Substitutions in a minibinder against a radical SAM protein

The target is a radical SAM protein from Enterobacteriaceae.

Target sequence: MSEQLVTPENVTTKDGKINLLDLNRQQMREFFKDLGEKPFRADQVMKWMYHYCCDNFDEMTDINKVLRGKLKEVAEIRAPEVVEEQRSSDGTIKWAIAVGDQRVETVYIPEDDRATLCVSSQVGCALECKFCSTAQQGFNRNLRVSEIIGQVWRAAKIVGAAKSPVSAQSLT

Starting binder: EIMEFVITLIKEDDNGKKRIYEIIMYFDEDTFSKKYWEKVKENLFIIFFLREFSVKITIREKQ

In silico complex, binder last:
């Protein structure tokens, strides 16, 4: 039980690297402690990941080069890839997000003084034909934490780059 | 039954005007564990707290 909560299925990728987007703050701090680092280094990296939407350790210039090298060997910051984007005249953006060999949808809906992000929590959410027509259905599979967090991360990065400085910065 | 997970994010601009953002997920209560959703909730709270939002999270039955 506890081994599964700490080990591969929740936190480890196929190359034995840990996807930091799967970790909560306590797990991040423990990860850095296991590297021989002070736990505040976890908070430092989390700021790069989430405040600056950074997924490249080499861009984290307040982290020394030796530590960046260690991180590249054992970890990654990997949000699911956007494989399709559709923009509507009302500003709505729909993304198809690759999760394994399947896809989920993320939808950004801007309005005058607010915005909404609809995030997928499982593969196979479509209620009708997708349940019947998809032969390789992982539907009803819960998304990994990184796959949920990664949708938010992707939307924040895309909208922050595409919006006016005020609105986009407020969302990201 | 279908549950609605809503994160409401509020941040004031320099003029004191509040901007409101929502992140919405739907999930089937029968296929998700409470422990899984508590982990997701914790992660999202920390992420937006670090971005200096006021964060409110609501989980309720979809109507």
């Amino acid at each position: 039980m506890s081994e599964q909560l700490v080990t591969p299925e929740n936190v480890t990728t196929k190359d034995g690297k840990i996807n930091l987007l799967d970790l909560n703050r306590q797990q991040m701090r423990e990860f850095f402690k296991d590297l021989g680092e002070k736990p505040f280094r976890a908070d430092q990296v989390m700021k790069w990941m989430y405040h600056y939407c950074c997924d490249n350790f080499d861009e984290m210039t307040d982290i020394n080069k030796v530590l960046r090298g260690k991180l590249k060997e054992v970890a990654e910051i990997r949000a699911p890839e956007v494989v399709e984007e559709q923009r509507s005249s009302d500003g709505t953006i729909k993304w198809a997000i690759a999760v394994g060999d399947q896809r989920v949808e993320t939808v950004y809906i801007p309005e005058d003084d607010r915005a909404t992000l609809c995030v997928s929590s499982q593969v196979g959410c479509a209620l009708e034909c997708k349940f019947c027509s998809t032969a390789q259905q992982g539907f009803n599979r819960n998304l990994r934490v990184s796959e949920i967090i990664g949708q938010v991360w992707r939307a924040a990065k895309i909208v922050g780059a595409a919006k006016s400085p005020v609105s986009a910065q407020s969302l990201t | 039954e279908i549950m609605e997970f809503v994160i409401t994010l509020i941040k004031e601009d320099d003029n004191g005007k509040k901007r409101i953002y929502e992140i919405i997920m739907y999930f089937d209560e029968d296929t998700f564990s409470k422990k899984y959703w508590e982990k997701v909730k914790e992660n999202l709270f920390i992420i937006f707290f670090l971005r200096e939002f006021s964060v409110k999270i609501t989980i309720r039955e979809k109507q």

All structures and binding changes here are computed predictions, not laboratory measurements.

Problem 1. In the binder, Tyr21 rests on target Ala115, Asn43 on target Asn24 and Ile149, and Arg51 bonds to the target's Tyr50 backbone and touches His51 and Thr172. Classify the predicted effect of Y21I+N43H+R51S on binding as increased, decreased, or unchanged.

Solution. Essentially unchanged, so the starting binder remains the parent sequence. His43 adds target Asp22, Val145 and a hydrogen bond to the Leu23 backbone, while Ile21 and Ser51 only graze the target. Gains and losses may cancel.

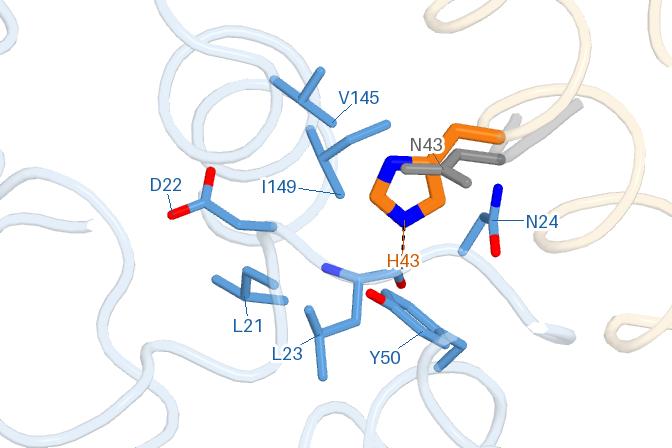
N43H near target Leu23, Asn24 and Ile149, with the old side chain gray, the new one orange and target residues blue. Each close-up shows one of several predicted models, with close polar atoms joined by dashes; the text follows the consensus of the predictions, so the two can differ.

Problem 2. Binder strand residue Ile20 pairs backbones with target Ala115, and helix residue Leu50 touches target Met46. Determine whether I20K+L50I retains, exceeds, or falls short of the parent sequence's predicted binding.

Solution. It exceeds it and becomes the parent sequence. Both contacts persist, and Lys20 sits near the like charge of target Arg114. The contacts do not explain the gain.

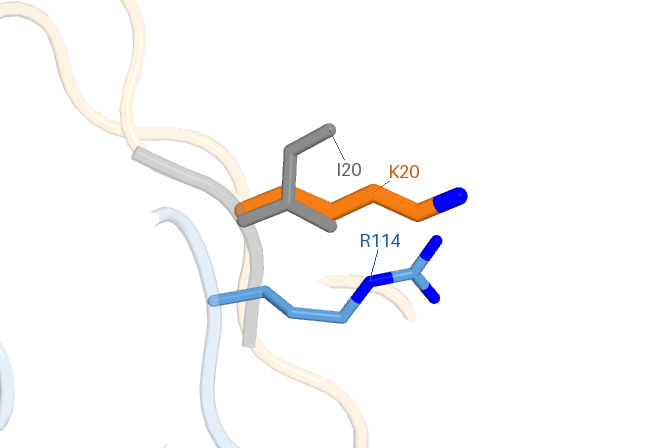
I20K beside target Arg114.

Problem 3. Binder Met25 contacts target Val119, Ser121 and Ile148, Phe32 contacts Ser121 and Asn142, and Asn43 contacts Asn24. Suppose M25I+F32L+N43D were introduced. What would happen to predicted binding?

Solution. It would probably weaken. Ile25 loses target Ile148, Leu32 loses Ser121, and Asp43 keeps Asn24. Thinner packing, or a new charge near a hydrophobic patch, may be responsible.

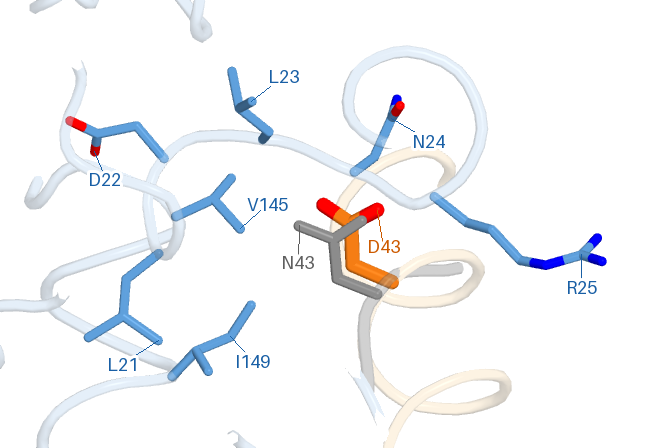
N43D near target Asp22, Asn24 and Ile149.

Problem 4. On the binder's pairing strand, Ile23 nestles against target Leu117 and Val152. Is predicted binding lost with I23W?

Solution. Yes, it declines sharply. Trp23 touches the same residues, but binder Arg51 loses its packing against target Tyr50. The bulky indole probably fits this hydrophobic site poorly.

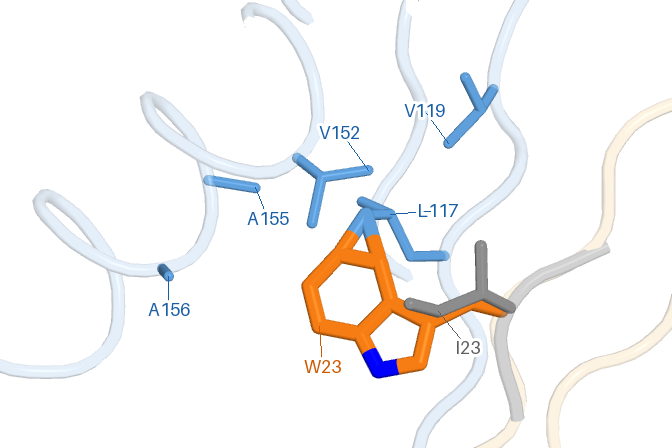
I23W among target Leu117, Val119 and Val152.

Problem 5. Binder Glu22 pairs backbones with target Ala115 and Leu117, while Arg51 lies against target Tyr50 and bonds to its backbone. Classify the predicted effect of E22Q+R51F on binding.

Solution. Decreased. Gln22 keeps the pairing and hydrogen-bonds to target Arg114. Phe51 touches target Tyr50 and His51 but cannot make the hydrogen bond. Losing that bond or the negative charge near Arg114 could matter.

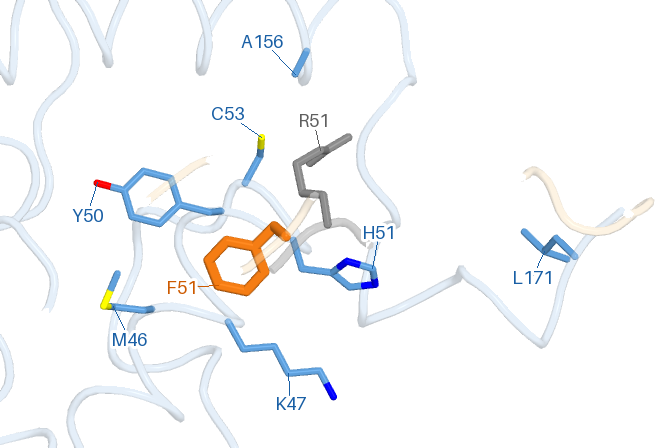
R51F beside target Tyr50 and His51.

Problem 6. Phe32, in a binder loop, touches target Ser121 and Asn142. Does F32M retain, exceed, or fall short of the parent sequence's predicted binding?

Solution. It retains it, and the parent sequence stays. Met32 keeps only target Asn142, suggesting that neither the ring nor its Ser121 contact is essential.

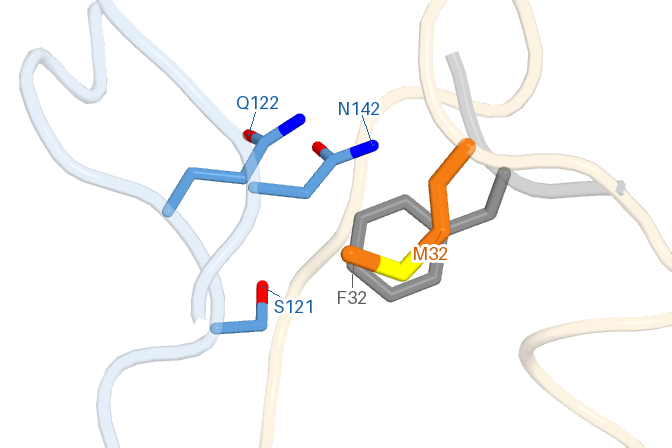
F32M near target Ser121 and Asn142.

Problem 7. Binder Phe27 brushes target Ser121 and Gln122, and helix residue Phe48 contacts target Val152. What would F27L+F48L do to predicted binding?

Solution. It would probably weaken. Leu27 still grazes target Ser121, but Leu48 has no stable partner, and binder Phe32 loses both its contacts. Leucine may be too short to reach Val152 from position 48.

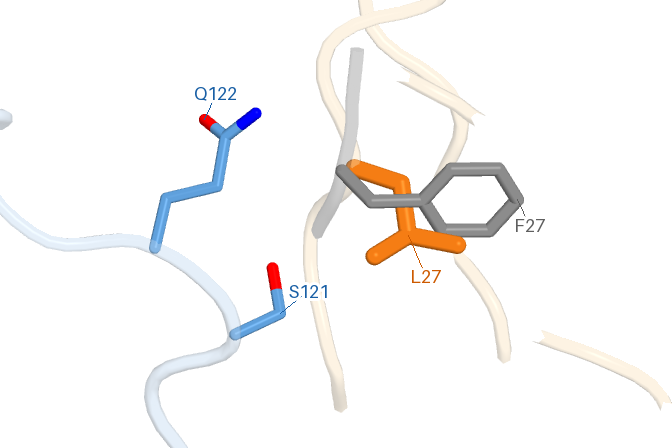
F27L near target Ser121 and Gln122.

Problem 8. Binder Tyr36 bonds to the target's Leu143 backbone and touches Ile148, Leu44 contacts target Ile149, and Phe53 has no lasting contact. Is predicted binding lost with Y36W+L44E+F53Y?

Solution. Yes, it falls steeply, and the binder cannot be placed reliably. Burying Glu44's charge against target Ile149 is a plausible cause, though Trp36 or Tyr53 may contribute.

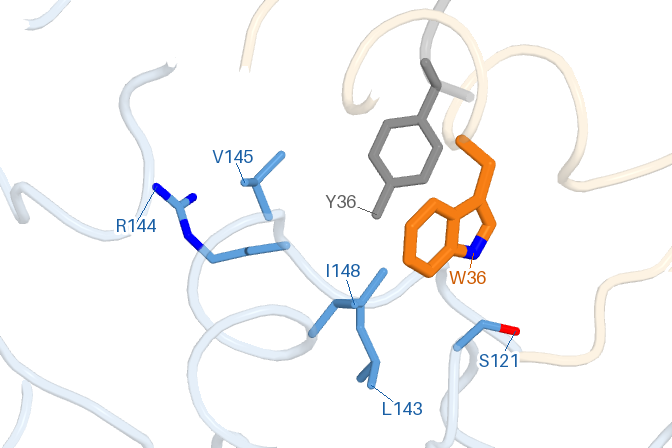
Y36W laid onto the parent sequence's pose, near target Leu143, Val145 and Ile148.

Problem 9. Asn43, on the binder's helix, touches only target Asn24. Classify the predicted effect of N43I on binding.

Solution. Increased, and this candidate becomes the parent sequence. Ile43 keeps target Asn24 and adds Leu23 and Ile149, while neighboring binder Leu44 gains target Val152. A branched nonpolar side chain apparently fills this partly hydrophobic site better than a small amide.

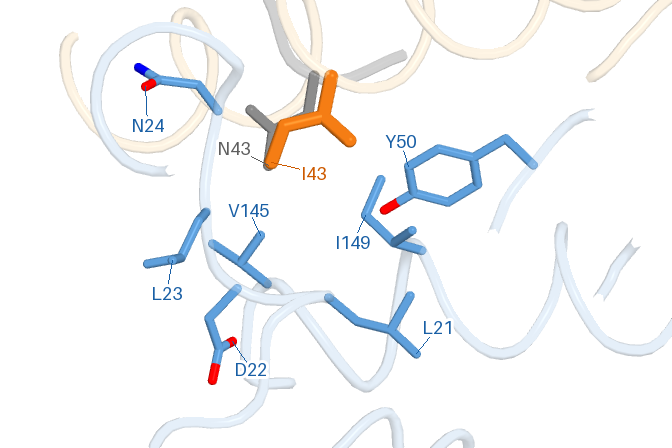
N43I among target Leu23, Asn24 and Ile149.

Problem 10. Binder Phe32 touches target Ser121 and Asn142, Ile43 touches Leu23, Asn24 and Ile149, and Arg51 bonds to and leans on Tyr50. Determine whether F32L+I43L+R51N retains, exceeds, or falls short of the parent sequence's predicted binding.

Solution. It falls short. Leu32 loses target Ser121 and Leu43 loses Leu23. Asn51 hydrogen-bonds to target His51 and the Tyr50 backbone but no longer lies against Tyr50. Reduced packing may explain the decline, though no single substitution can be blamed.

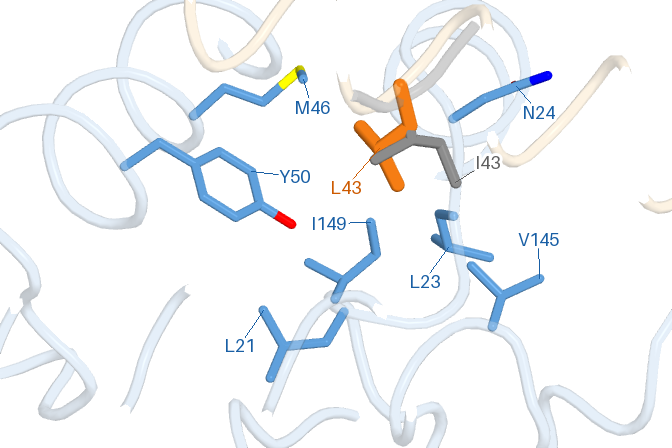
I43L among target Leu23, Asn24 and Ile149.

Problem 11. On the binder's helix, Lys35 has no stable partner, while Lys39 bonds to target Gln27 and the Asp22 backbone and touches Val145. Suppose K35R+K39R were introduced. What would happen to predicted binding?

Solution. Probably little change at all, so neither is kept. Arg35 gains a hydrogen bond to target Ser2, while Arg39 loses the one to Gln27. The charges are conserved, and the trade may be even.

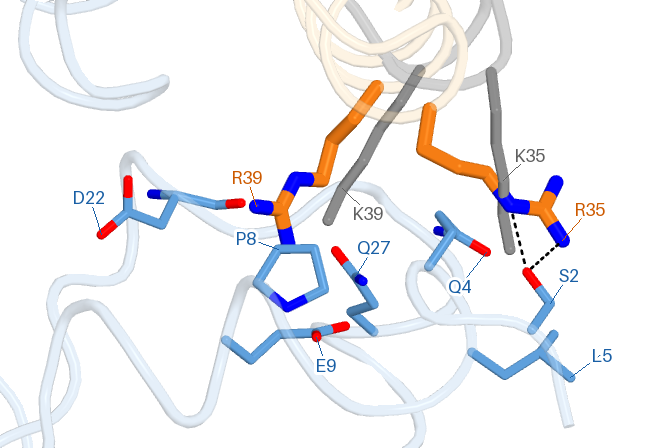
K35R+K39R near target Ser2, Asp22 and Gln27.

Problem 12. Binder Lys20 pairs backbones with target Ala115, and Phe27 skims target Ser121. Is predicted binding lost with K20I+F27W?

Solution. Yes, it declines. Ile20 adds a backbone bond to target Asp113, and Trp27 still only skims Ser121. These contacts leave the loss unexplained.

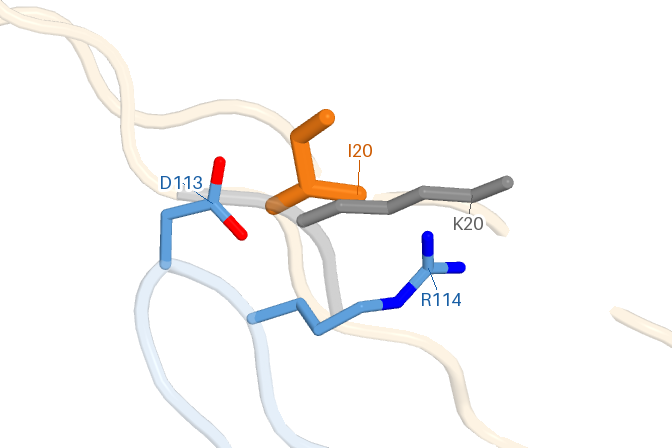
K20I near target Asp113 and Arg114.

Problem 13. Binder Lys18, on the pairing strand, and Lys35 lack stable target contacts, while helix residue Ile47 touches target Tyr50. Classify the predicted effect of K18P+K35R+I47M on binding.

Solution. Increased, giving a new parent sequence. Met47 spans target Tyr50 and Val152, Arg35 meets target Gln4, and Pro18 stays out of contact. Methionine's flexible reach may suit this hydrophobic surface, but the credit cannot be assigned to one substitution.

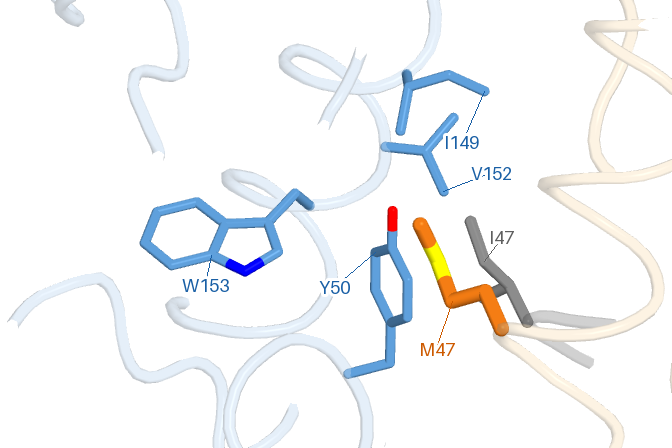
I47M near target Tyr50 and Val152.

Problem 14. Binder Lys11 and Tyr36 have no lasting target contact in this parent sequence, while Glu22 pairs with the target strand and forms a salt bridge with its Arg114. Does K11Y+E22D+Y36L retain, exceed, or fall short of the parent sequence's predicted binding?

Solution. It falls short. Asp22 keeps the bridge, Tyr11 meets target Pro165, and Leu36 touches target Asn142, Val145 and Ile148. However, the binder shifts, and its Ile23, Met25 and Phe32 each lose a contact, which may outweigh the additions.

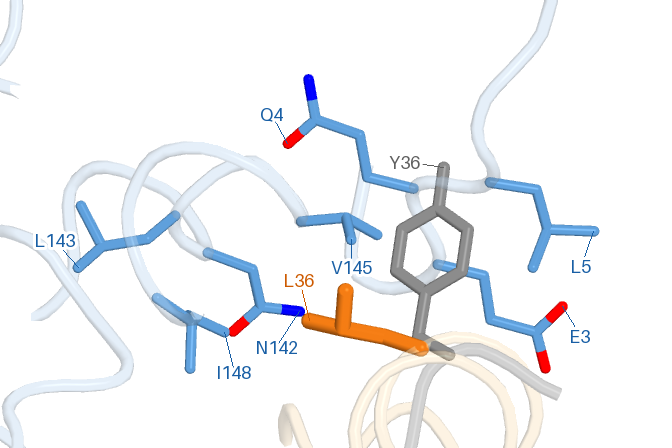
Y36L near target Asn142, Val145 and Ile148.

Problem 15. Binder Lys20 and Glu22 both pair with the target's strand, and Glu22 bridges to target Arg114. What would K20I+E22D do to predicted binding?

Solution. Probably very little, and the parent sequence stays. Asp22 preserves the bridge and pairing, while Ile20 touches target Arg114 and bonds to the Asp113 backbone. Either acid seems to serve, and Lys20 looks dispensable here, pointing to the companion substitutions in Problems 12 and 14.

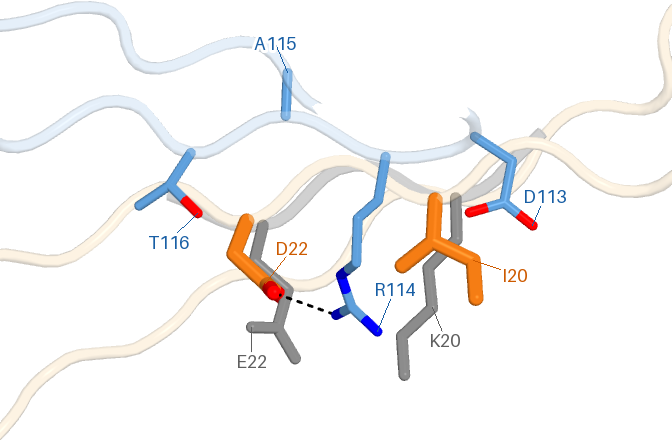
K20I+E22D near target Asp113, Arg114 and Ala115.

Problem 16. Binder Ile23 contacts target Leu117 and Val152, Phe32 contacts Ser121 and Asn142, and Lys39 engages Asp22, Gln27 and Val145. Is predicted binding lost with I23K+F32W+K39R?

Solution. Yes, it drops severely, and no reliable binding arrangement emerges. K39R was tolerated in Problem 11, so the likelier cause is Lys23's charge in a hydrophobic site, possibly compounded by Trp32's bulk.

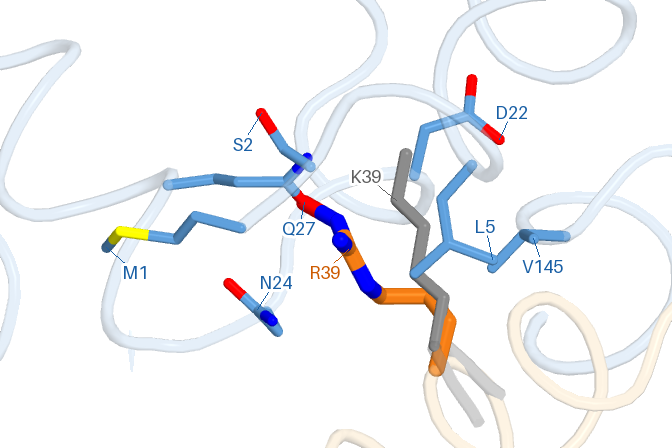
K39R near target Asp22, Gln27 and Val145.

Problem 17. Asp30, in a binder loop, has no stable target contact. Classify the predicted effect of D30E on binding.

Solution. About unchanged, so it is not kept. Glu30 also stays clear of the target, and although binder Arg35 loses target Gln4, that contact seems to matter little.

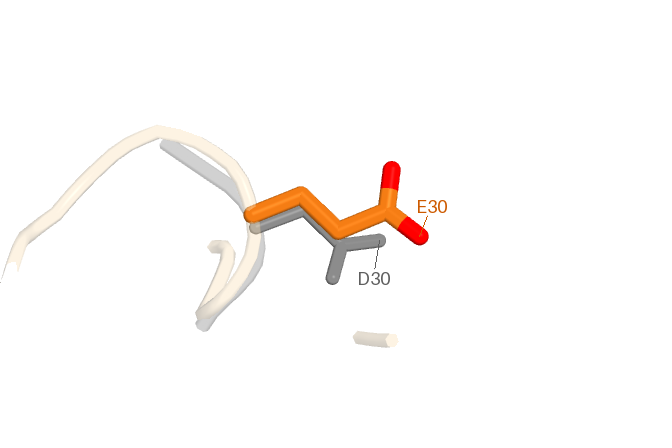
D30E, with no target residue close enough to be drawn.

The best design is the candidate from Problem 13, carrying K18P+I20K+K35R+N43I+I47M+L50I. Its interface is confidently modelled, and its predicted binding is far better than the starting binder's.

Final binder: EIMEFVITLIKEDDNGKPRKYEIIMYFDEDTFSKRYWEKVKEILFIMFFIREFSVKITIREKQ

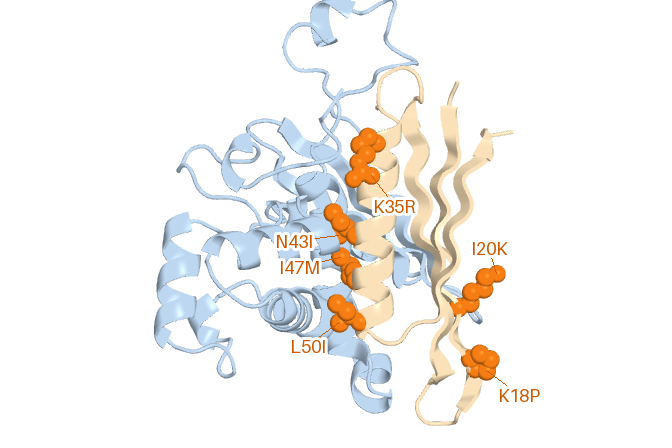
The whole final complex, with the target pale blue, the binder pale orange and side chains that differ from the start as orange spheres.

The predictions favor a binder whose strand, at positions 20, 22 and 24, pairs backbones with target Ala115, Leu117 and Val119. Along that strand they favor an acid at 22 facing target Arg114, a compact hydrophobic isoleucine at 23 against Leu117 and Val152, and methionine at 25 reaching Ile148. Loop position 32 accepts phenylalanine or methionine against target Asn142.

On the binder's helix, they favor nonpolar side chains covering target Leu23, Tyr50, Ile149 and Val152. Ile43 has the clearest support, while the case for Leu44, Met47, Phe48 and Ile50 rests on combined substitutions. At the edges, a basic residue at 39 suits the target's Asp22 backbone, and Arg51 suits target Tyr50, although one candidate tolerated serine there.

The predictions argue against tryptophan at binder position 23 and, less directly, against charges at 23, 43 or 44, leucine at 32 or 48, replacing Phe27 or Tyr36, and adding contacts that displace the binder.